User: What surface does this minibinder cover on its target, peptidase M15A from Pseudomonadota?

Target: MNLSEHFTLQELIESPTARKAGIDNTPDAPTIANLQRLCQLLEGARELVGAPLLISSGYRCPALNRLIGGADNSAHVQGLAADFTVVGLPPRQVVELIADSSLAFDQVILEFDRWVHVAVSARAPRRQVLTLRKGTGYLAGVA

Starting binder: RLTREERRLAALTSEVNEYMFKQITPEEILADLREFAEANPDRPELQRRFRELERLVRAGASEDALQDAVLAFYDAYTQ

Model: Its first helix crosses target strands bearing Leu54, Ser56, Asp83, Glu111, Phe112 and Trp115, and reaches a helix bearing Pro16, Thr17 and Lys20. Its fourth helix faces target Arg114 and Lys134. All structures and binding effects here are computed from models, not measured.

User: The starting binder is the current lead. One mutant has tyrosine in place of Glu15 and methionine in place of both Phe21 and Leu71. On the target, Glu15 touches Pro16 and Lys20; Phe21 meets Glu111, Phe112 and Leu132; Leu71 meets Arg114. How does it fare?

Model: About equally, by prediction, so the lead stays. Tyr15 trades a salt bridge to target Lys20 for a hydrogen bond, and the methionines keep most of the packing, which may explain the tie.

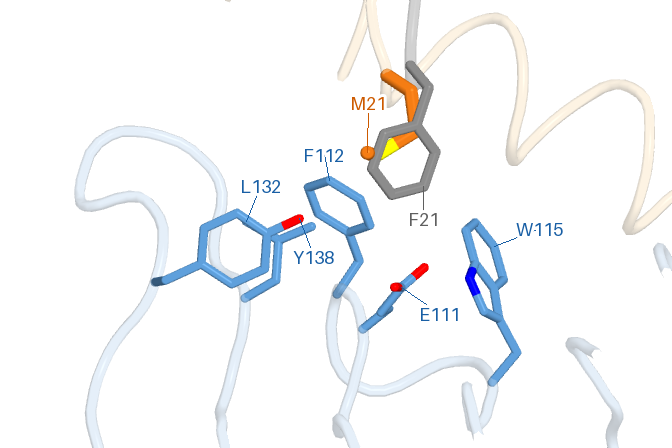
Methionine in place of Phe21 near target Phe112 and Leu132, with the old side chain gray, the new orange and target residues blue. Dashes in these pictures mark polar contacts in a single prediction; some don't hold up in repeat predictions, and the text doesn't count them.

User: Leucine in place of Glu18 changes a first-helix residue hydrogen-bonded to target Thr17. Stronger or weaker?

Model: Neither; predicted binding is about equal, and Glu18 stays. Leucine rests against target Ile68, perhaps offsetting the lost bond with nonpolar contact.

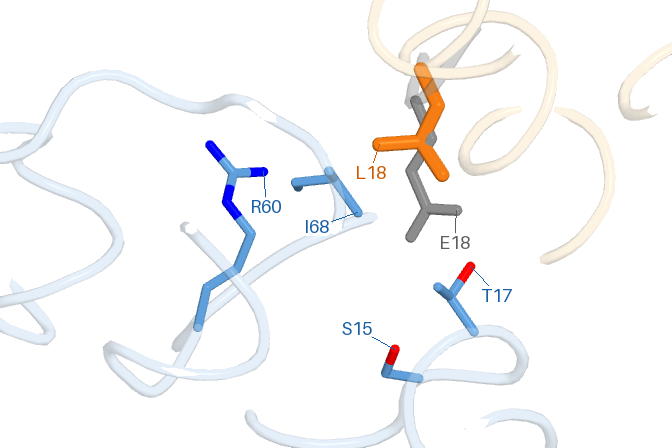
Leucine in place of Glu18, with target Thr17 and Ile68.

User: What is your verdict on leucine in place of Phe21, glutamate in place of Gln23 and asparagine in place of Asp68? The originals meet the target's Phe112 patch, Ile68 and Lys134, respectively.

Model: A predicted hindrance. Leu21 loses target Glu111 and Leu132, Glu23 still touches Ile68, and Asn68 reduces the Lys134 salt bridge to a hydrogen bond. Reduced packing and charge pairing could both contribute.

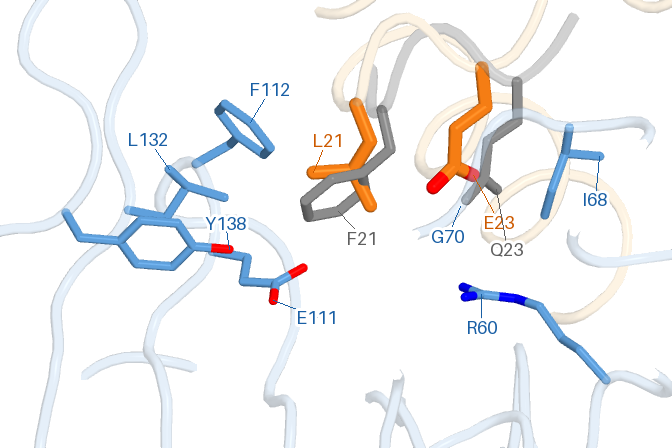
Leucine in place of Phe21 and glutamate in place of Gln23, with target Ile68 and Phe112.

User: Take aspartate in place of Glu15, threonine in place of Asn17 and serine in place of Tyr74. Glu15 pairs with target Lys20, Asn17 hydrogen-bonds to Asp83, and Tyr74 lies against Arg114. How well does this mutant bind?

Model: Far less well, the models predict. All those contacts disappear, although Thr17 still touches target Trp115. The smaller side chains probably cannot reach their partners.

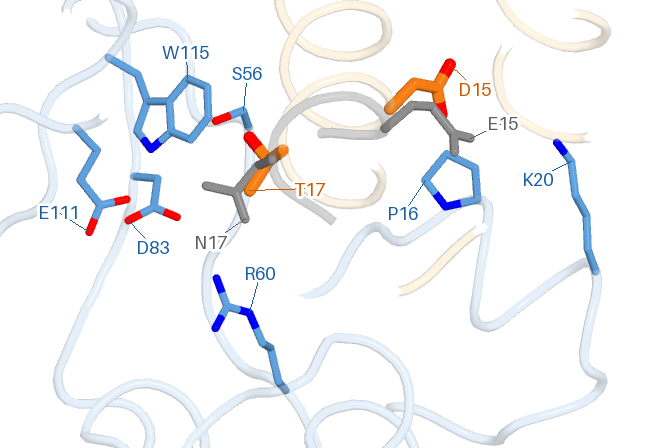
Threonine in place of Asn17 and aspartate in place of Glu15, with target Asp83 and Lys20.

User: Consider histidine in place of Glu6, arginine in place of Met20 and tryptophan in place of Phe21. Glu6 touches target Leu54, and the others share Phe112. Is binding up, down or flat?

Model: Down, as modelled. His6 adds target Val87 and Arg20 pairs with Glu111, but Trp21 moves to Ile68 and Gly69. Leaving the Phe112 patch may outweigh the gains, though no mutation is isolated.

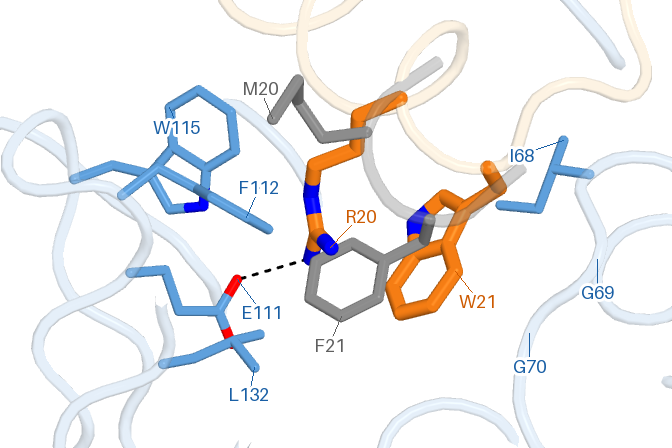
Tryptophan in place of Phe21 and arginine in place of Met20, with target Ile68, Glu111 and Phe112.

User: How does the binder fare with isoleucine in place of Met20, tyrosine in place of Phe21 and lysine in place of Tyr74? Met20 spans target Phe112 and Lys134, Phe21 shares Phe112, and Tyr74 meets Arg114.

Model: Far worse, by prediction. Tyr21 hydrogen-bonds to target Glu111, but Ile20 loses Lys134 and Lys74 only grazes Arg114, whose positive charge may repel it.

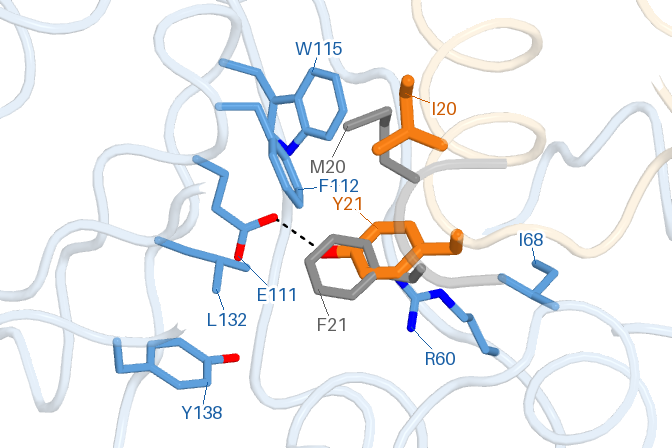
Tyrosine in place of Phe21 and isoleucine in place of Met20, with target Glu111 and Phe112.

User: Now take phenylalanine in place of Val16 and tryptophan in place of both Asp64 and Tyr74. The originals contact target Trp115, Lys134 and Arg114, respectively. Stronger or weaker?

Model: Much weaker in the prediction. The binder cannot be placed reliably, so its new contacts are unknown. Crowding by the large rings is only a guess.

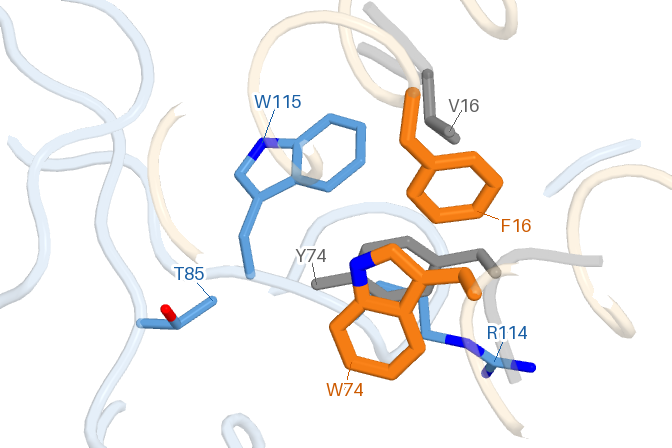
Phenylalanine in place of Val16 and tryptophan in place of Tyr74, with target Arg114 and Trp115.

User: Your verdict on glycine in place of Asp75, the fourth-helix residue that forms a salt bridge with target Arg114?

Model: A hindrance, as computed. Glycine hardly reaches the arginine. Losing the charge pair is the likely cost, and glycine may also loosen the helix.

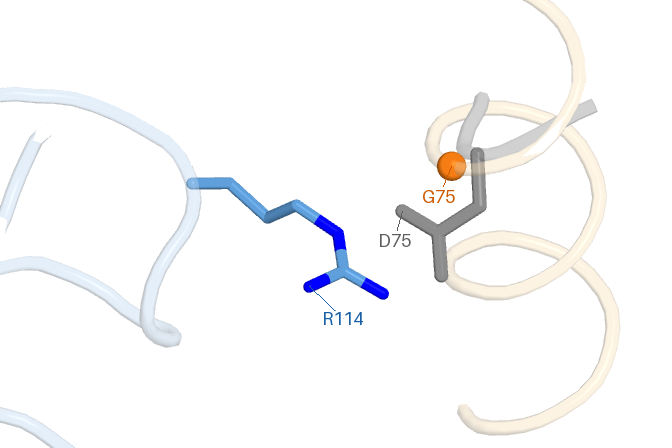
Glycine in place of Asp75, with target Arg114.

User: How well does it bind with lysine in place of Leu9, tyrosine in place of Phe21 and proline in place of Asp68? The originals meet target Leu54, the Phe112 patch and Lys134, respectively.

Model: It is expected to bind far less well. Tyr21 hydrogen-bonds to target Glu111, but Lys9 and Pro68 make no lasting contact. Proline, lacking a backbone amide hydrogen, may also distort the fourth helix.

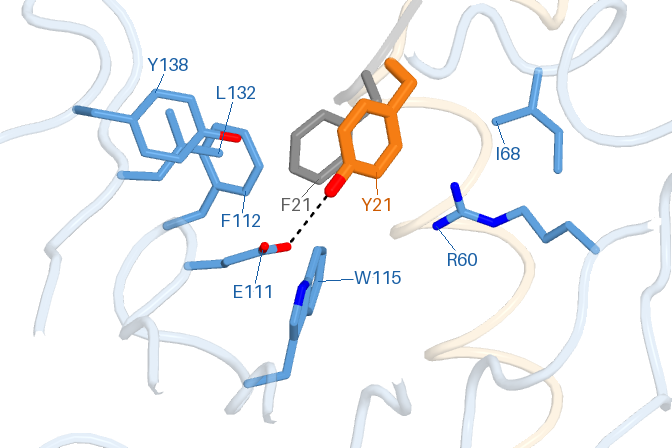
Tyrosine in place of Phe21, with target Glu111 and Phe112.

User: Methionine in place of Leu2 alters a loop residue resting on target Leu54. Up, down or flat?

Model: Flat, by prediction, so the starting binder still leads. Methionine keeps that contact, plausibly because it is similarly sized and nonpolar.

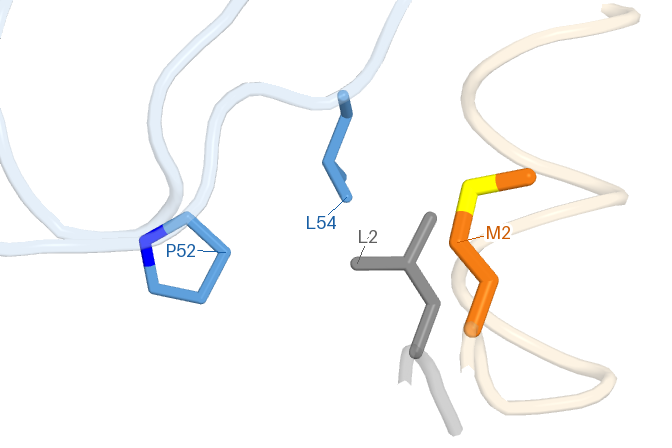
Methionine in place of Leu2, with target Pro52 and Leu54.

User: How does glutamate in place of Leu71 fare, given that the leucine lies against target Arg114?

Model: Worse, in the models. Glu71 adds a salt bridge to that arginine, but binder Asp64 loses its bridge to target Lys134. That loss, or the cost of stripping water from glutamate, may outweigh the new pair.

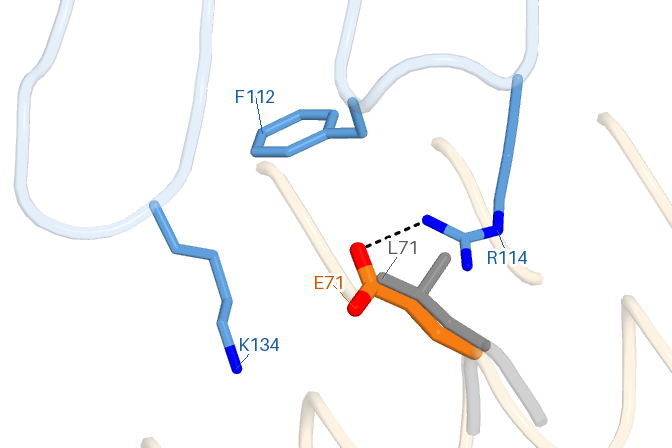
Glutamate in place of Leu71, with target Arg114 and Lys134.

User: Consider proline in place of Leu2, lysine in place of Leu66 and glutamate in place of Gln67. Leu2 touches target Leu54, Leu66 has no consistent partner, and Gln67 rests against Lys134. Stronger or weaker?

Model: Stronger, by prediction; this becomes the current lead, carrying all three mutations forward. Glu67 adds a salt bridge to target Lys134, and binder Asn17 gains a hydrogen bond to target Glu111. Pro2 only brushes Leu54, and Lys66 has no regular contact. The charge pair is a plausible cause, but is not isolated.

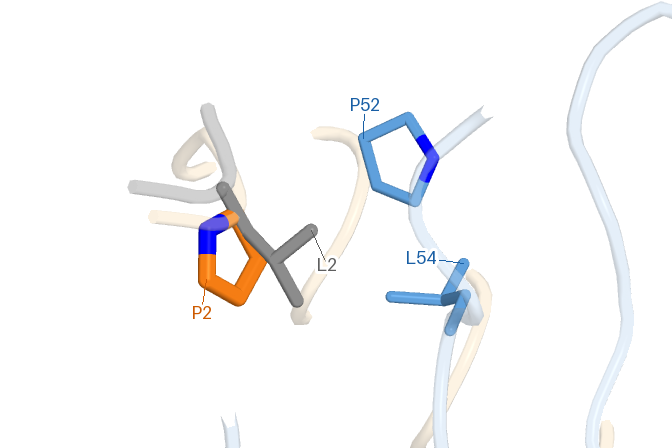
Proline in place of Leu2, with target Pro52 and Leu54.

User: Your verdict on threonine in place of Glu6, tyrosine in place of Glu15 and serine in place of Asn17? Glu6 touches target Leu54, Glu15 pairs with Lys20, and Asn17 bonds to Asp83 and Glu111.

Model: Neither help nor hindrance, as modelled, so the lead stays. Those polar links vanish, while packing against target Leu54, Pro16 and Trp115 persists. The contacts do not explain why the losses cost so little.

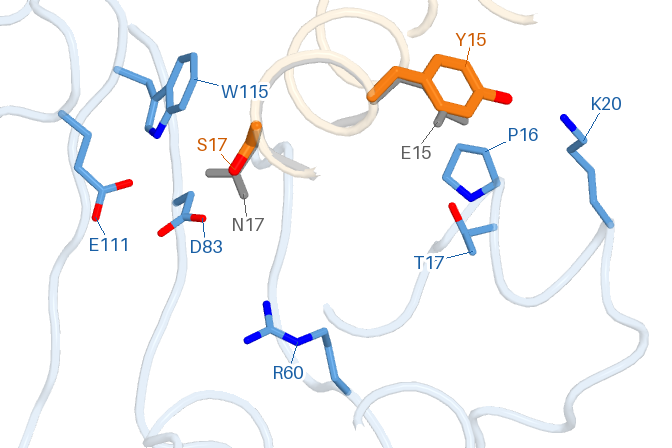
Tyrosine in place of Glu15 and serine in place of Asn17, with target Pro16, Asp83 and Trp115.

User: Binder Val16 sits against target Trp115. With arginine in place of Val16, how well does it bind?

Model: Far less well, by prediction, and no dependable arrangement of the complex emerges. Together with the phenylalanine mutant, this suggests limited room here.

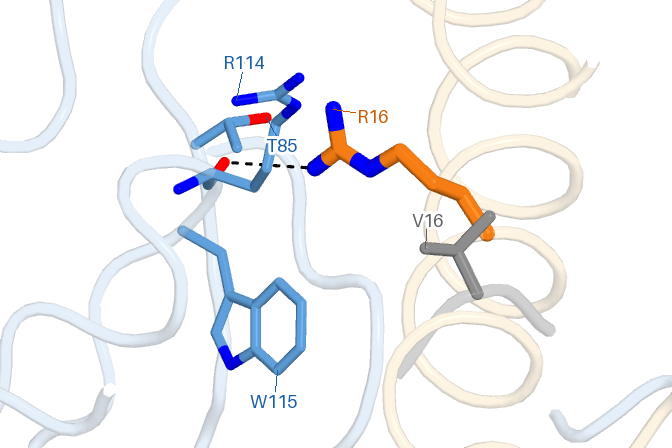
Arginine in place of Val16, with target Arg114 and Trp115.

User: Take tyrosine in place of Leu9, methionine in place of Leu71 and histidine in place of Tyr74. Leu9 touches target Leu54, and the others meet Arg114. Up, down or flat?

Model: Down, as computed. Tyr9 shifts to target Thr85, while Met71 and His74 both keep Arg114 and Met71 adds Lys134. Leaving Leu54 may matter, as may the lost bond between binder Asn17 and target Glu111.

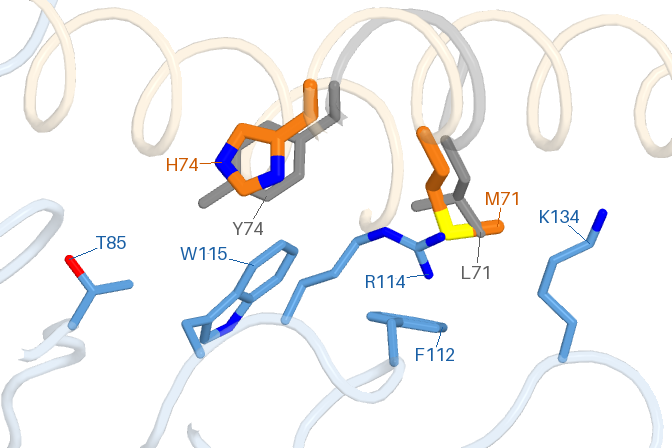
Methionine in place of Leu71 and histidine in place of Tyr74, with target Arg114 and Lys134.

User: How does histidine in place of Phe21 fare against the current lead? The phenylalanine contacts target Glu111, Phe112 and Leu132.

Model: Better, by prediction, so it is kept. His21 gives up that packing and hydrogen-bonds to target Glu111, which binder Asn17 releases. A compact polar ring may suit this acidic neighbor. Tyrosine also makes the bond, but is larger and appears only alongside other mutations.

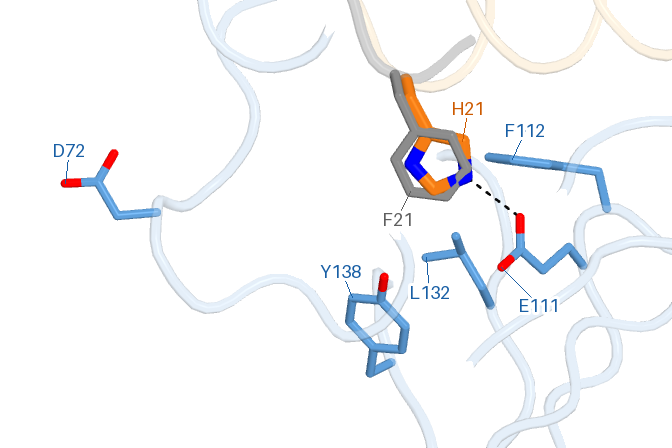
Histidine in place of Phe21, with target Glu111, Phe112 and Leu132.

User: Consider leucine in place of Thr13, phenylalanine in place of Met20 and methionine in place of Gln23. Thr13 touches target Ser56 and Trp115, Met20 spans Phe112 and Lys134, and Gln23 meets Ile68. Stronger or weaker?

Model: Much weaker, as modelled. The replacements add target Thr85, Trp115 and Leu64, respectively, yet binder Ala10, Val16 and His21 lose their hold on target Leu54, Trp115 and Glu111. Extra bulk may unseat the first helix.

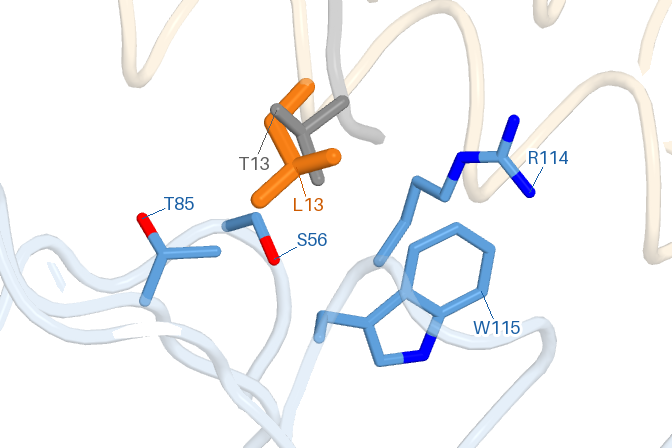
Leucine in place of Thr13, with target Ser56, Thr85 and Trp115.

User: Your verdict on serine in place of Met20, which lies against target Phe112 and Lys134?

Model: A predicted hindrance. Serine touches target Phe112 and Trp115 but misses Lys134, and binder Asp64 and Glu67 lose their salt bridges to it. Methionine may help position that lysine.

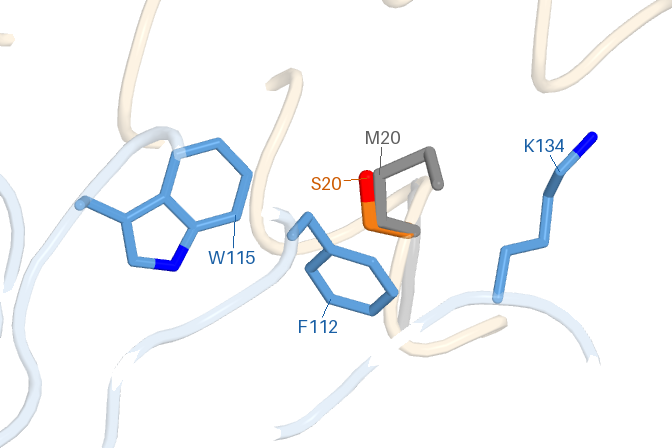
Serine in place of Met20, with target Phe112, Trp115 and Lys134.

User: Which design is best overall?

Model: The one with proline in place of Leu2, histidine in place of Phe21, lysine in place of Leu66 and glutamate in place of Gln67. It is predicted to bind far better than the start, with a confidently modelled interface.

Final binder: RPTREERRLAALTSEVNEYMHKQITPEEILADLREFAEANPDRPELQRRFRELERLVRAGASEDAKEDAVLAFYDAYTQ

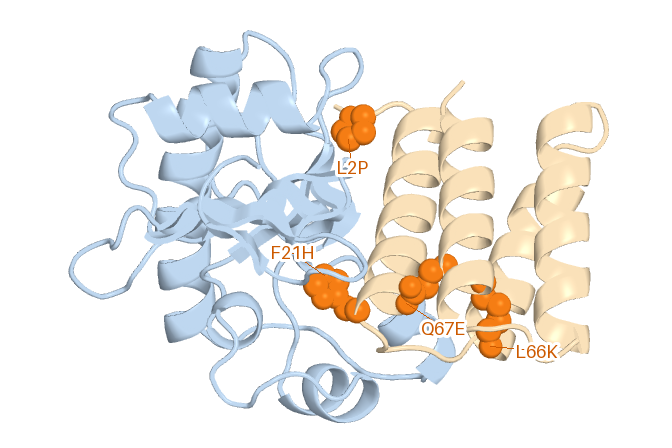
The final complex, with the target pale blue, the binder pale orange and side chains that differ from the start as orange spheres.

User: What does this target want from a binder?

Model: Along the first helix, the predictions favor nonpolar Leu9 against target Leu54 and compact Thr13 and Val16 against target Trp115, though the evidence for positions 9 and 13 comes from combined mutations. They also favor long, flexible Met20 across target Phe112 and Lys134, and a small polar ring, His21, at target Glu111.

On the fourth helix, they favor acids at 64, 67 and 68 around target Lys134, and Asp75 paired with target Arg114 while Leu71 and Tyr74 lie against it. Binder positions 2, 6, 15, 17 and 18 tolerate some substitutions.

The predictions argue against bulk at 13 or 16, serine at 20, glutamate at 71, and glycine or proline replacing the fourth helix's acids. A new contact deserves weighing against whatever it displaces.